# Fitting a helical minibinder to a tetratricopeptide repeat protein

Let me start with the surface that the binder covered. It belonged to a tetratricopeptide repeat protein from Verrucomicrobium and was built mostly from helices, with a few loop residues among them. Leucines and aromatic rings shared it with glutamates, arginines and small polar side chains.

Here is the target: MALLPDRLSQTLRRCEGYGELGMWHQAWEELEDLPDQDRTRLPALIWRVRTLVGMGFHRNAVSLGGSLVRTFPASVGVKGVMCEALIALARSETQTGDPQVARECLAQCLEIDPDRRQGILSMPEFRHFASALLGD

And here is the starting design, a minibinder of 64 residues: SLVFFILDFLFAIILFLRKRGLLSKEEADKLIRIPFRVYDYFMREEIENSPSFRKARKKKKKKK

Here is the predicted structure of the unmutated complex.
Amino acid sequence: MALLPDRLSQTLRRCEGYGELGMWHQAWEELEDLPDQDRTRLPALIWRVRTLVGMGFHRNAVSLGGSLVRTFPASVGVKGVMCEALIALARSETQTGDPQVARECLAQCLEIDPDRRQGILSMPEFRHFASALLGD
Amino acid sequence: SLVFFILDFLFAIILFLRKRGLLSKEEADKLIRIPFRVYDYFMREEIENSPSFRKARKKKKKKK
Repeated sequence: MALLPDRLSQTLRRCEGYGELGMWHQAWEELEDLPDQDRTRLPALIWRVRTLVGMGFHRNAVSLGGSLVRTFPASVGVKGVMCEALIALARSETQTGDPQVARECLAQCLEIDPDRRQGILSMPEFRHFASALLGD
Repeated sequence: SLVFFILDFLFAIILFLRKRGLLSKEEADKLIRIPFRVYDYFMREEIENSPSFRKARKKKKKKK
């Protein structure tokens, strides 16, 4: 008889709340408090990618997200968070890094989810630049 | 780097076994946790030792 939400669900709801407030280090600590068997479950891993993006660890987010996409290719949640990570890394690389890496990240994102093209082109960082990168 | 190579290697083995029908979906899901535990271990060390993370943690150091 389960009268309370399970621990994983409660933890992830707190992560969502912390994320909405921009408190990504607190979301990280919530994930660190999970038991080992929960830390490697898909919903927790999705939030781990999302938290890494929020904390600014974009390469780590793309690395984990990529492994998740290869493992769970049909998961909408995984595709979504991987695209979020790729866009975040692309923004960072466009501003202070390698534009070729940014172009590759956006190409990967569109390969995973082509419907994001309009959203990417509407972003200020990409409006002028992404059209050239994506071969509009 | 090293973590992503380990993940790719272990992922490929598990995916191959799953495609060959040697693993059920539940078995593959359990096994795939192993490479993600490896990633979690190395990533935690990398992230928590980074300067930006340590600064944020110090800002939060209200308790002793």

Every structure and outcome I describe came from a model's prediction, and none from an experiment. Each variant carried one swap in the binder and was compared with the best design up to that point, which I'll call the parent sequence. At the outset that was the starting design, which could not be placed reliably on the target.

## 1. R44L

In the R44L variant, predicted recognition of the target was poorer than in the parent sequence. The swap replaced a positive charge on the binder's second helix with a nonpolar side chain. Neither design had a trustworthy placement, so I had no contacts to explain the loss. The arginine stayed.

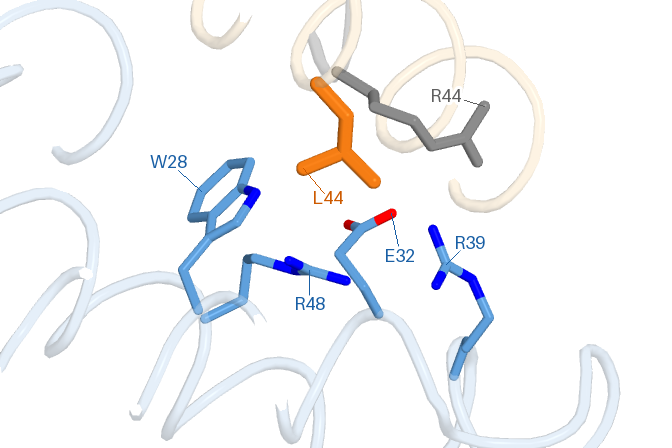
R44L, with the old side chain in gray, the new one in orange, and target residues W28, E32, R39 and R48 in blue. Only one of the repeated predictions is pictured each time, with dashes for its possible hydrogen bonds; the discussion ignores those that don't recur across predictions.

## 2. F36A

With F36A, the binder was expected to bind less tightly. An aromatic side chain on the second helix shrank to a methyl group. That may have removed useful nonpolar surface, but the binding geometry remained too uncertain to tell. The swap was dropped.

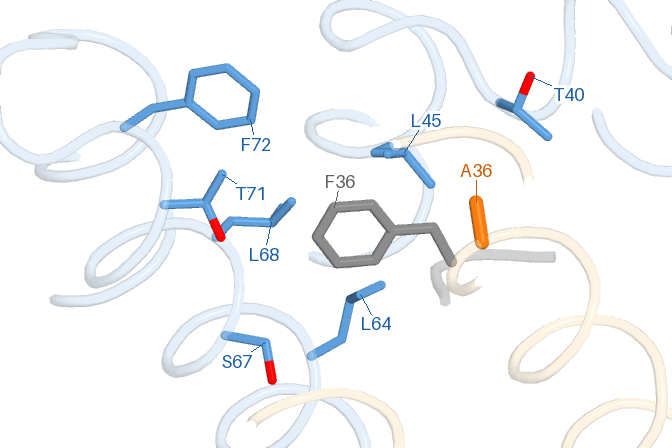
F36A, shown with target residues including T40, L45, L68 and T71.

## 3. I47F

Relative to the parent sequence, I47F seemed to disfavor complex formation in the prediction. Here the second helix gained a ring in place of a branched aliphatic side chain. Again there was no dependable interface to inspect, and the isoleucine was retained.

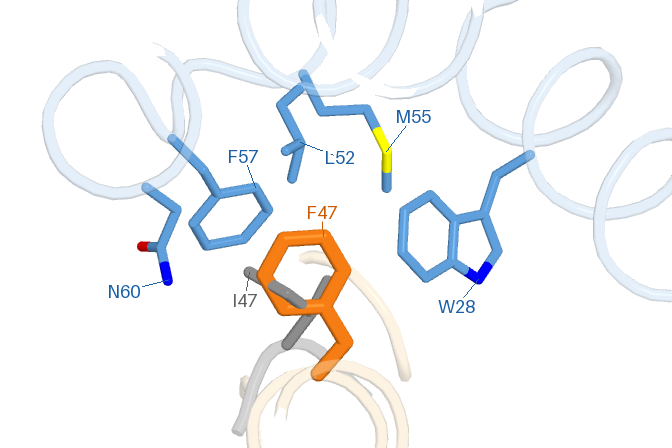
I47F, shown with target residues W28, L52, M55, F57 and N60.

## 4. F36V

If I had to sum up the prediction for F36V in a word, it'd be worse. Valine, like alanine, was much smaller than the original phenylalanine, so both results suggested that this position needed some bulk. With the binder's placement unresolved, that was only an inference. The starting design remained the parent sequence.

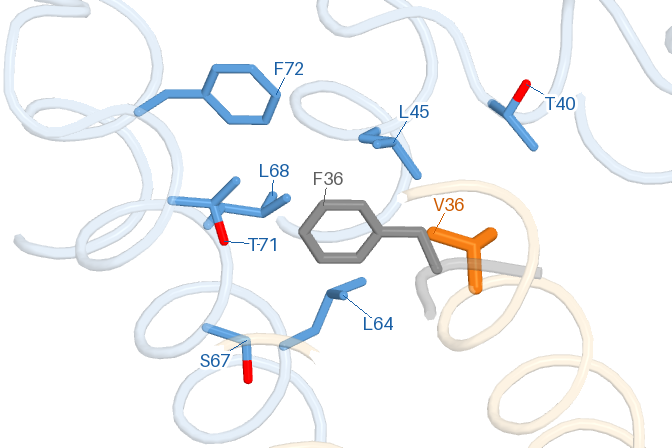
F36V, shown with target residues including T40, L45, L68 and T71.

## 5. A56P

In the A56P variant, computed recognition was about equal to that of the parent sequence. Proline tends to disrupt helices, so you might have expected a penalty for putting it in the third helix. But neither design settled convincingly on the target, and the tie said little about tolerance for proline. The swap was not kept.

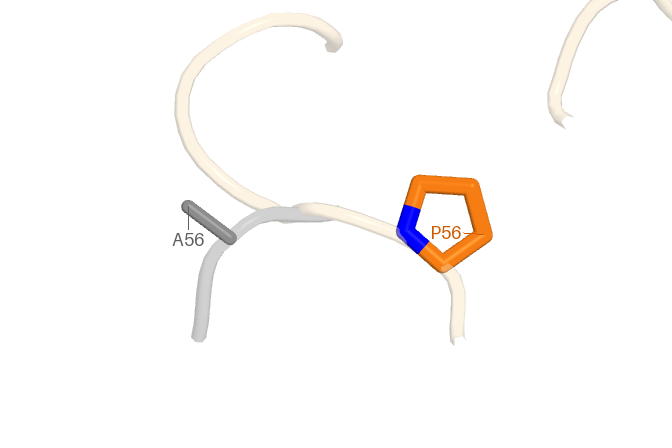
A56P, with the old binder laid onto the new pose and no target residue near enough to draw.

## 6. K60F

With K60F, the binder was expected to bind far more tightly. The lysine version had lacked a reliable placement, whereas this one had a defined interface, with the new ring on the third helix resting against the target's Q26 and E29.

Both partners were polar, but glutamine and glutamate also have methylene groups that a nonpolar side chain can cover. Removing a charge from the binder's lysine-rich tail may have helped as well, and this variant could not separate those explanations. K60F entered the parent sequence.

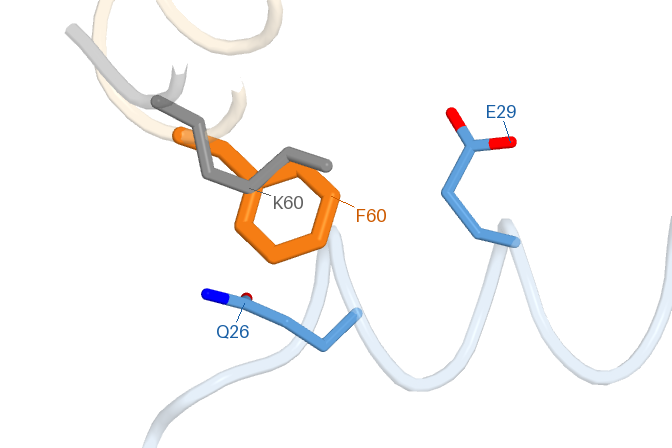
K60F, shown with target residues Q26 and E29.

## 7. F4R

F4R seemed to leave modelled complex formation essentially unaffected. On the binder's first helix, F4 had only grazed the target's S63. Arginine lay against that serine and hydrogen-bonded to it, but also brought a positive charge near the target's R70. The gain and the repulsion may have cancelled, or the position may have mattered little. F4 stayed.

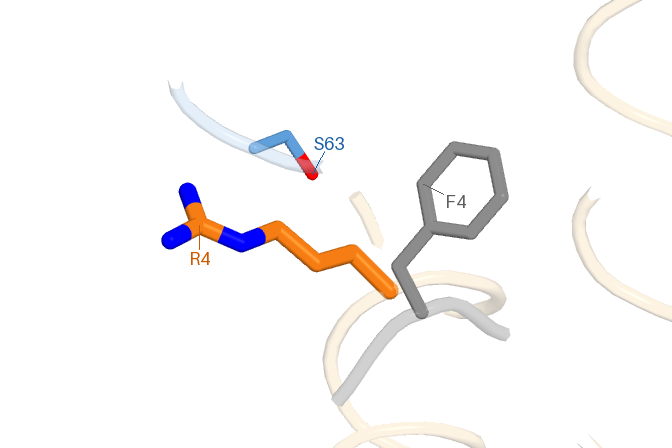
F4R, shown with target residue S63.

## 8. R57D

In a word, the prediction for R57D was worse. R57, on the binder's third helix, had formed a salt bridge with the target's E29. Aspartate found contact and a hydrogen bond with the target's H25, but it put a negative charge beside that same glutamate.

A separate close approach of like charges, between the binder's E48 and the target's E29, disappeared. Even so, turning attraction into repulsion at position 57 apparently cost more than was gained, and the swap was discarded.

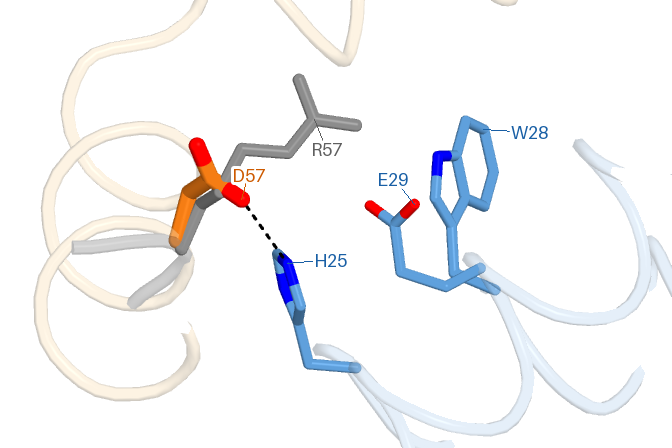
R57D, shown with target residues H25, W28 and E29.

## 9. F36L

In the F36L variant, predicted recognition roughly matched that of the parent sequence. The phenylalanine had nestled among the target's T40, L45, L64, L68, T71 and F72. Leucine reached only T40 and L45, and the binder's R33 also stopped leaning on the target's T40.

The contacts alone did not explain the tie. Perhaps leucine kept enough nonpolar bulk where alanine and valine had not, although those were tested in an earlier parent sequence. F36 was retained.

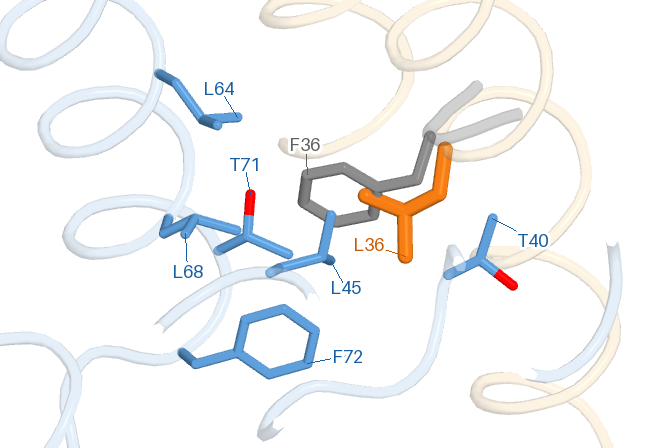
F36L, shown with target residues T40, L45, L64, L68, T71 and F72.

## 10. E48L

With E48L, the binder was expected to bind less tightly. This glutamate on the second helix had sat near the target's negative E29 and E32, but it had also lain against the target's W28 and hydrogen-bonded to it. Leucine removed the like charges, lost the bond and merely brushed the tryptophan.

Elsewhere, the binder's R33 lost its hold on target T40, binder M43 left target L64, and binder R44 came close to the positive target R48. I inferred that the tryptophan interaction helped to seat the helix and was worth the nearby repulsion. The glutamate stayed.

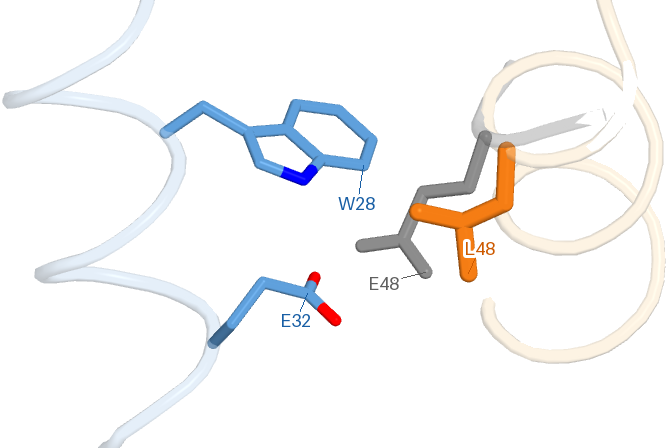
E48L, shown with target residues W28 and E32.

## 11. R44L

Relative to the parent sequence, which now carried K60F, R44L was predicted to disfavor complex formation strongly. The arginine had stretched along the target's W28 and E32, forming a salt bridge with the latter despite the target's R39 nearby. With leucine, the binder could no longer be placed with any assurance.

This swap had now lost in both backgrounds. A plausible reason was that leucine offered neither the reach nor the charge to engage the glutamate. R44 was kept.

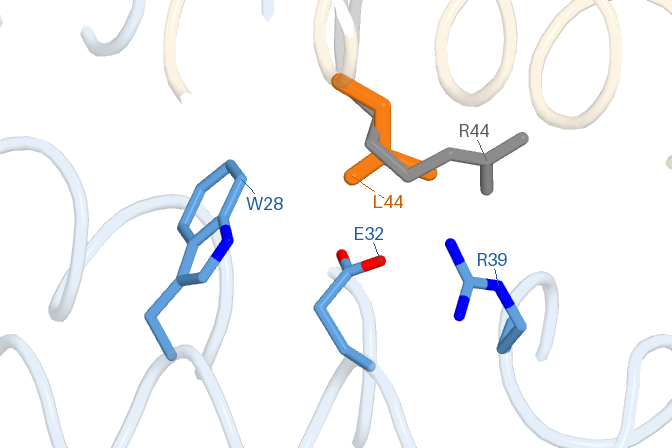
R44L, shown with target residues W28, E32 and R39.

## 12. R33Q

My one word for the computed effect of R33Q would be better. On the second helix, arginine had hydrogen-bonded to the backbone of the target's Q37, while touching and bonding to the target's loop residue T40. Glutamine gave up Q37, preserved the interactions with T40 and added a hydrogen bond to that threonine's backbone.

A shorter, neutral amide, able both to donate and to accept hydrogen bonds, may have suited this loop better. The parent sequence became K60F+R33Q.

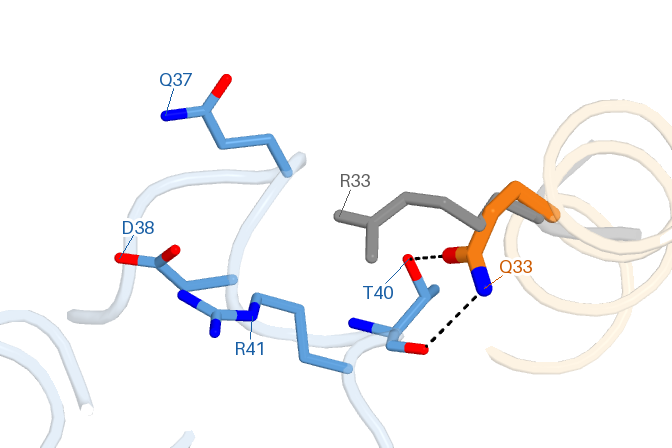
R33Q, shown with target residues Q37, D38, T40 and R41.

## 13. M43L

In the M43L variant, predicted recognition improved over the parent sequence. Methionine, on the second helix, had contacted the target's R48 and L64. Leucine kept R48, let go of L64 and settled against the target's W28, L52 and N60.

The side chains were similar in size and both nonpolar, so shape was the likely difference: a branched tip may have filled this space better than a flexible chain. The parent sequence became K60F+R33Q+M43L.

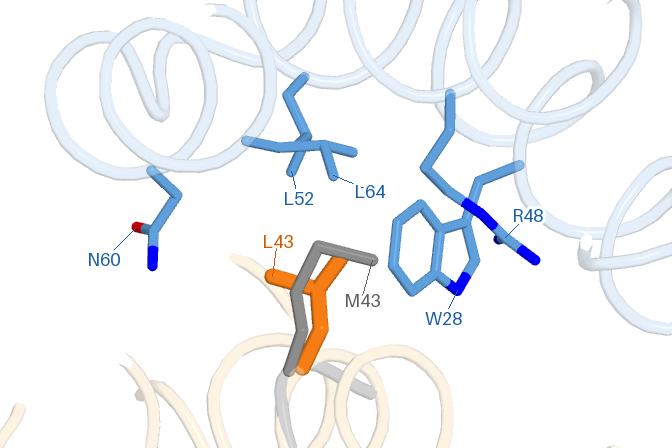
M43L, shown with target residues W28, R48, L52, N60 and L64.

## 14. D40G

With D40G, the binder was expected to bind about as tightly as before. This aspartate on the second helix had made salt bridges with the target's R39 and R48, while sitting near the target's negative E32. Glycine made no lasting contact at all.

Repulsion and the cost of stripping water from charged groups may have offset those bridges, leaving little net benefit to lose. The swap was not carried forward.

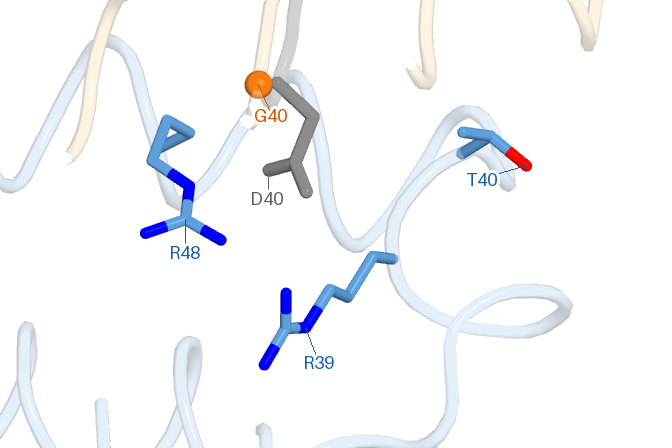
D40G, shown with target residues R39, T40 and R48.

## 15. F60L

Relative to the parent sequence, F60L seemed to leave predicted complex formation about the same. Phenylalanine had rested on the target's Q26, whereas leucine only skimmed the target's H25 and Q26. The binder's D40 also lost its packing against target R39.

That put K60F in perspective. Its large gain probably owed more to losing lysine, or to gaining nonpolar character, than to the ring itself. F60 stayed.

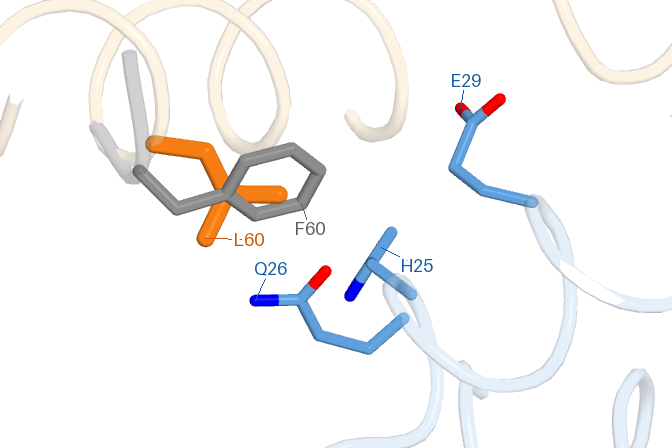
F60L, shown with target residues H25, Q26 and E29.

## 16. F36Y

Summed up in a word, the prediction for F36Y was better. Tyrosine preserved the ring's contacts with the target's T40, L45, L68 and T71, lost F72 and picked up L64 and S67. It also hydrogen-bonded to the target's T71 and to the backbone of S67 and L68. Meanwhile, the binder's F11 gained contact with target T71.

Small side chains had lost here and leucine had tied, so I inferred that the site rewarded nonpolar bulk, with a further benefit from a hydroxyl reaching its polar edge. F36Y joined the parent sequence.

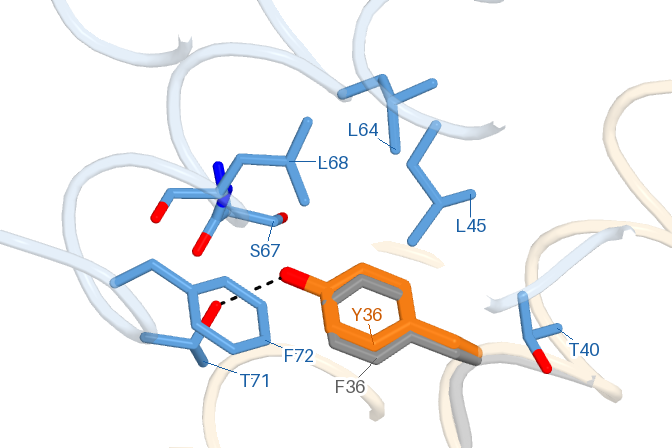
F36Y, shown with target residues including L45, L64, S67, L68 and T71.

## 17. F11L

In the F11L variant, modelled recognition was about level with the parent sequence. The ring on the first helix had lain against the target's S67 and T71, which leucine touched only lightly. The binder's Y36 traded its hydrogen bond to the backbone of target L68 for one to target S67, and binder D40 no longer rested on target R39. The interface apparently absorbed these adjustments, and F11 was retained.

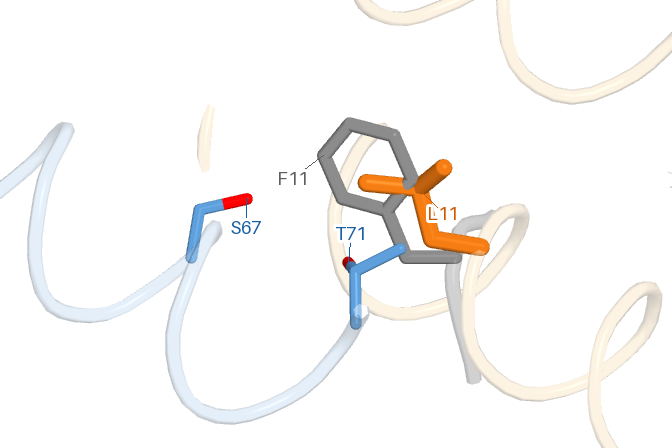
F11L, shown with target residues S67 and T71.

## 18. R57D

With R57D in the updated parent sequence, the binder was again expected to bind less tightly. The salt bridge to the target's E29 gave way to neighboring negative charges, and contact and hydrogen bonding with the target's H25 apparently failed to compensate. The binder's F11, D40 and F53 also lost packing against the target's S67, R39 and F57, respectively. The repeat supported charge reversal as the problem, and the arginine stayed.

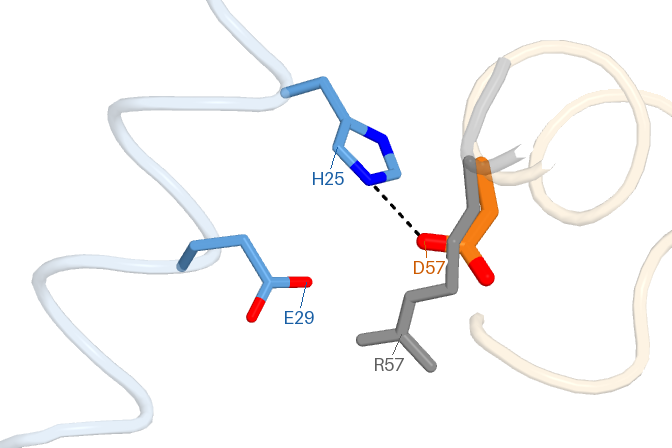
R57D, shown with target residues H25 and E29.

## What this target wanted from a binder

The best design overall was R33Q+F36Y+M43L+K60F. It was predicted to bind far better than the starting design, and its interface was modelled with confidence.

Here is its sequence: SLVFFILDFLFAIILFLRKRGLLSKEEADKLIQIPYRVYDYFLREEIENSPSFRKARKKFKKKK

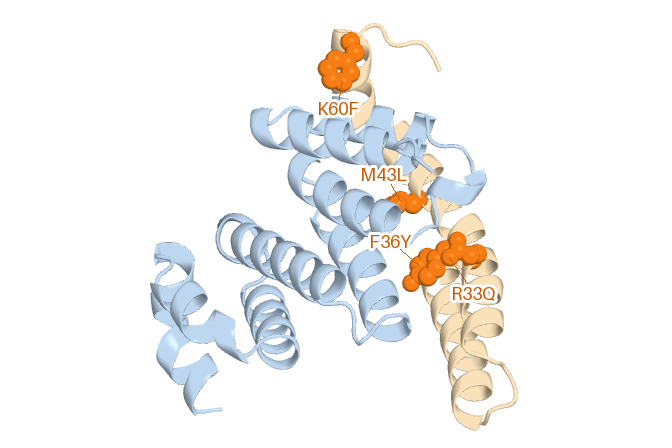
The whole final complex, with the target in pale blue, the binder in pale orange and the side chains that differ from the start as orange spheres.

The binder's second helix carried most of the interface. There the predictions favored a neutral amide at position 33 for the target's T40 loop, and a branched nonpolar leucine at 43 against the target's W28 and L52. At 36 they favored tyrosine, with its ring among the target's leucines and its hydroxyl available for hydrogen bonds. They also favored keeping arginine at 44 for the target's E32 and glutamate at 48 for the target's W28.

On the third helix, the predictions favored a positive charge at 57, opposite the target's E29, and a nonpolar side chain over lysine at 60, where phenylalanine and leucine did about equally well. Binder positions 4, 11 and 40 each tolerated the one alternative tried.

The things to avoid, on these predictions, were a negative charge at 57 and leucine at 44 or 48. Small side chains at 36 and phenylalanine at 47 were also disfavored, though they were tested only while the binder's placement was uncertain.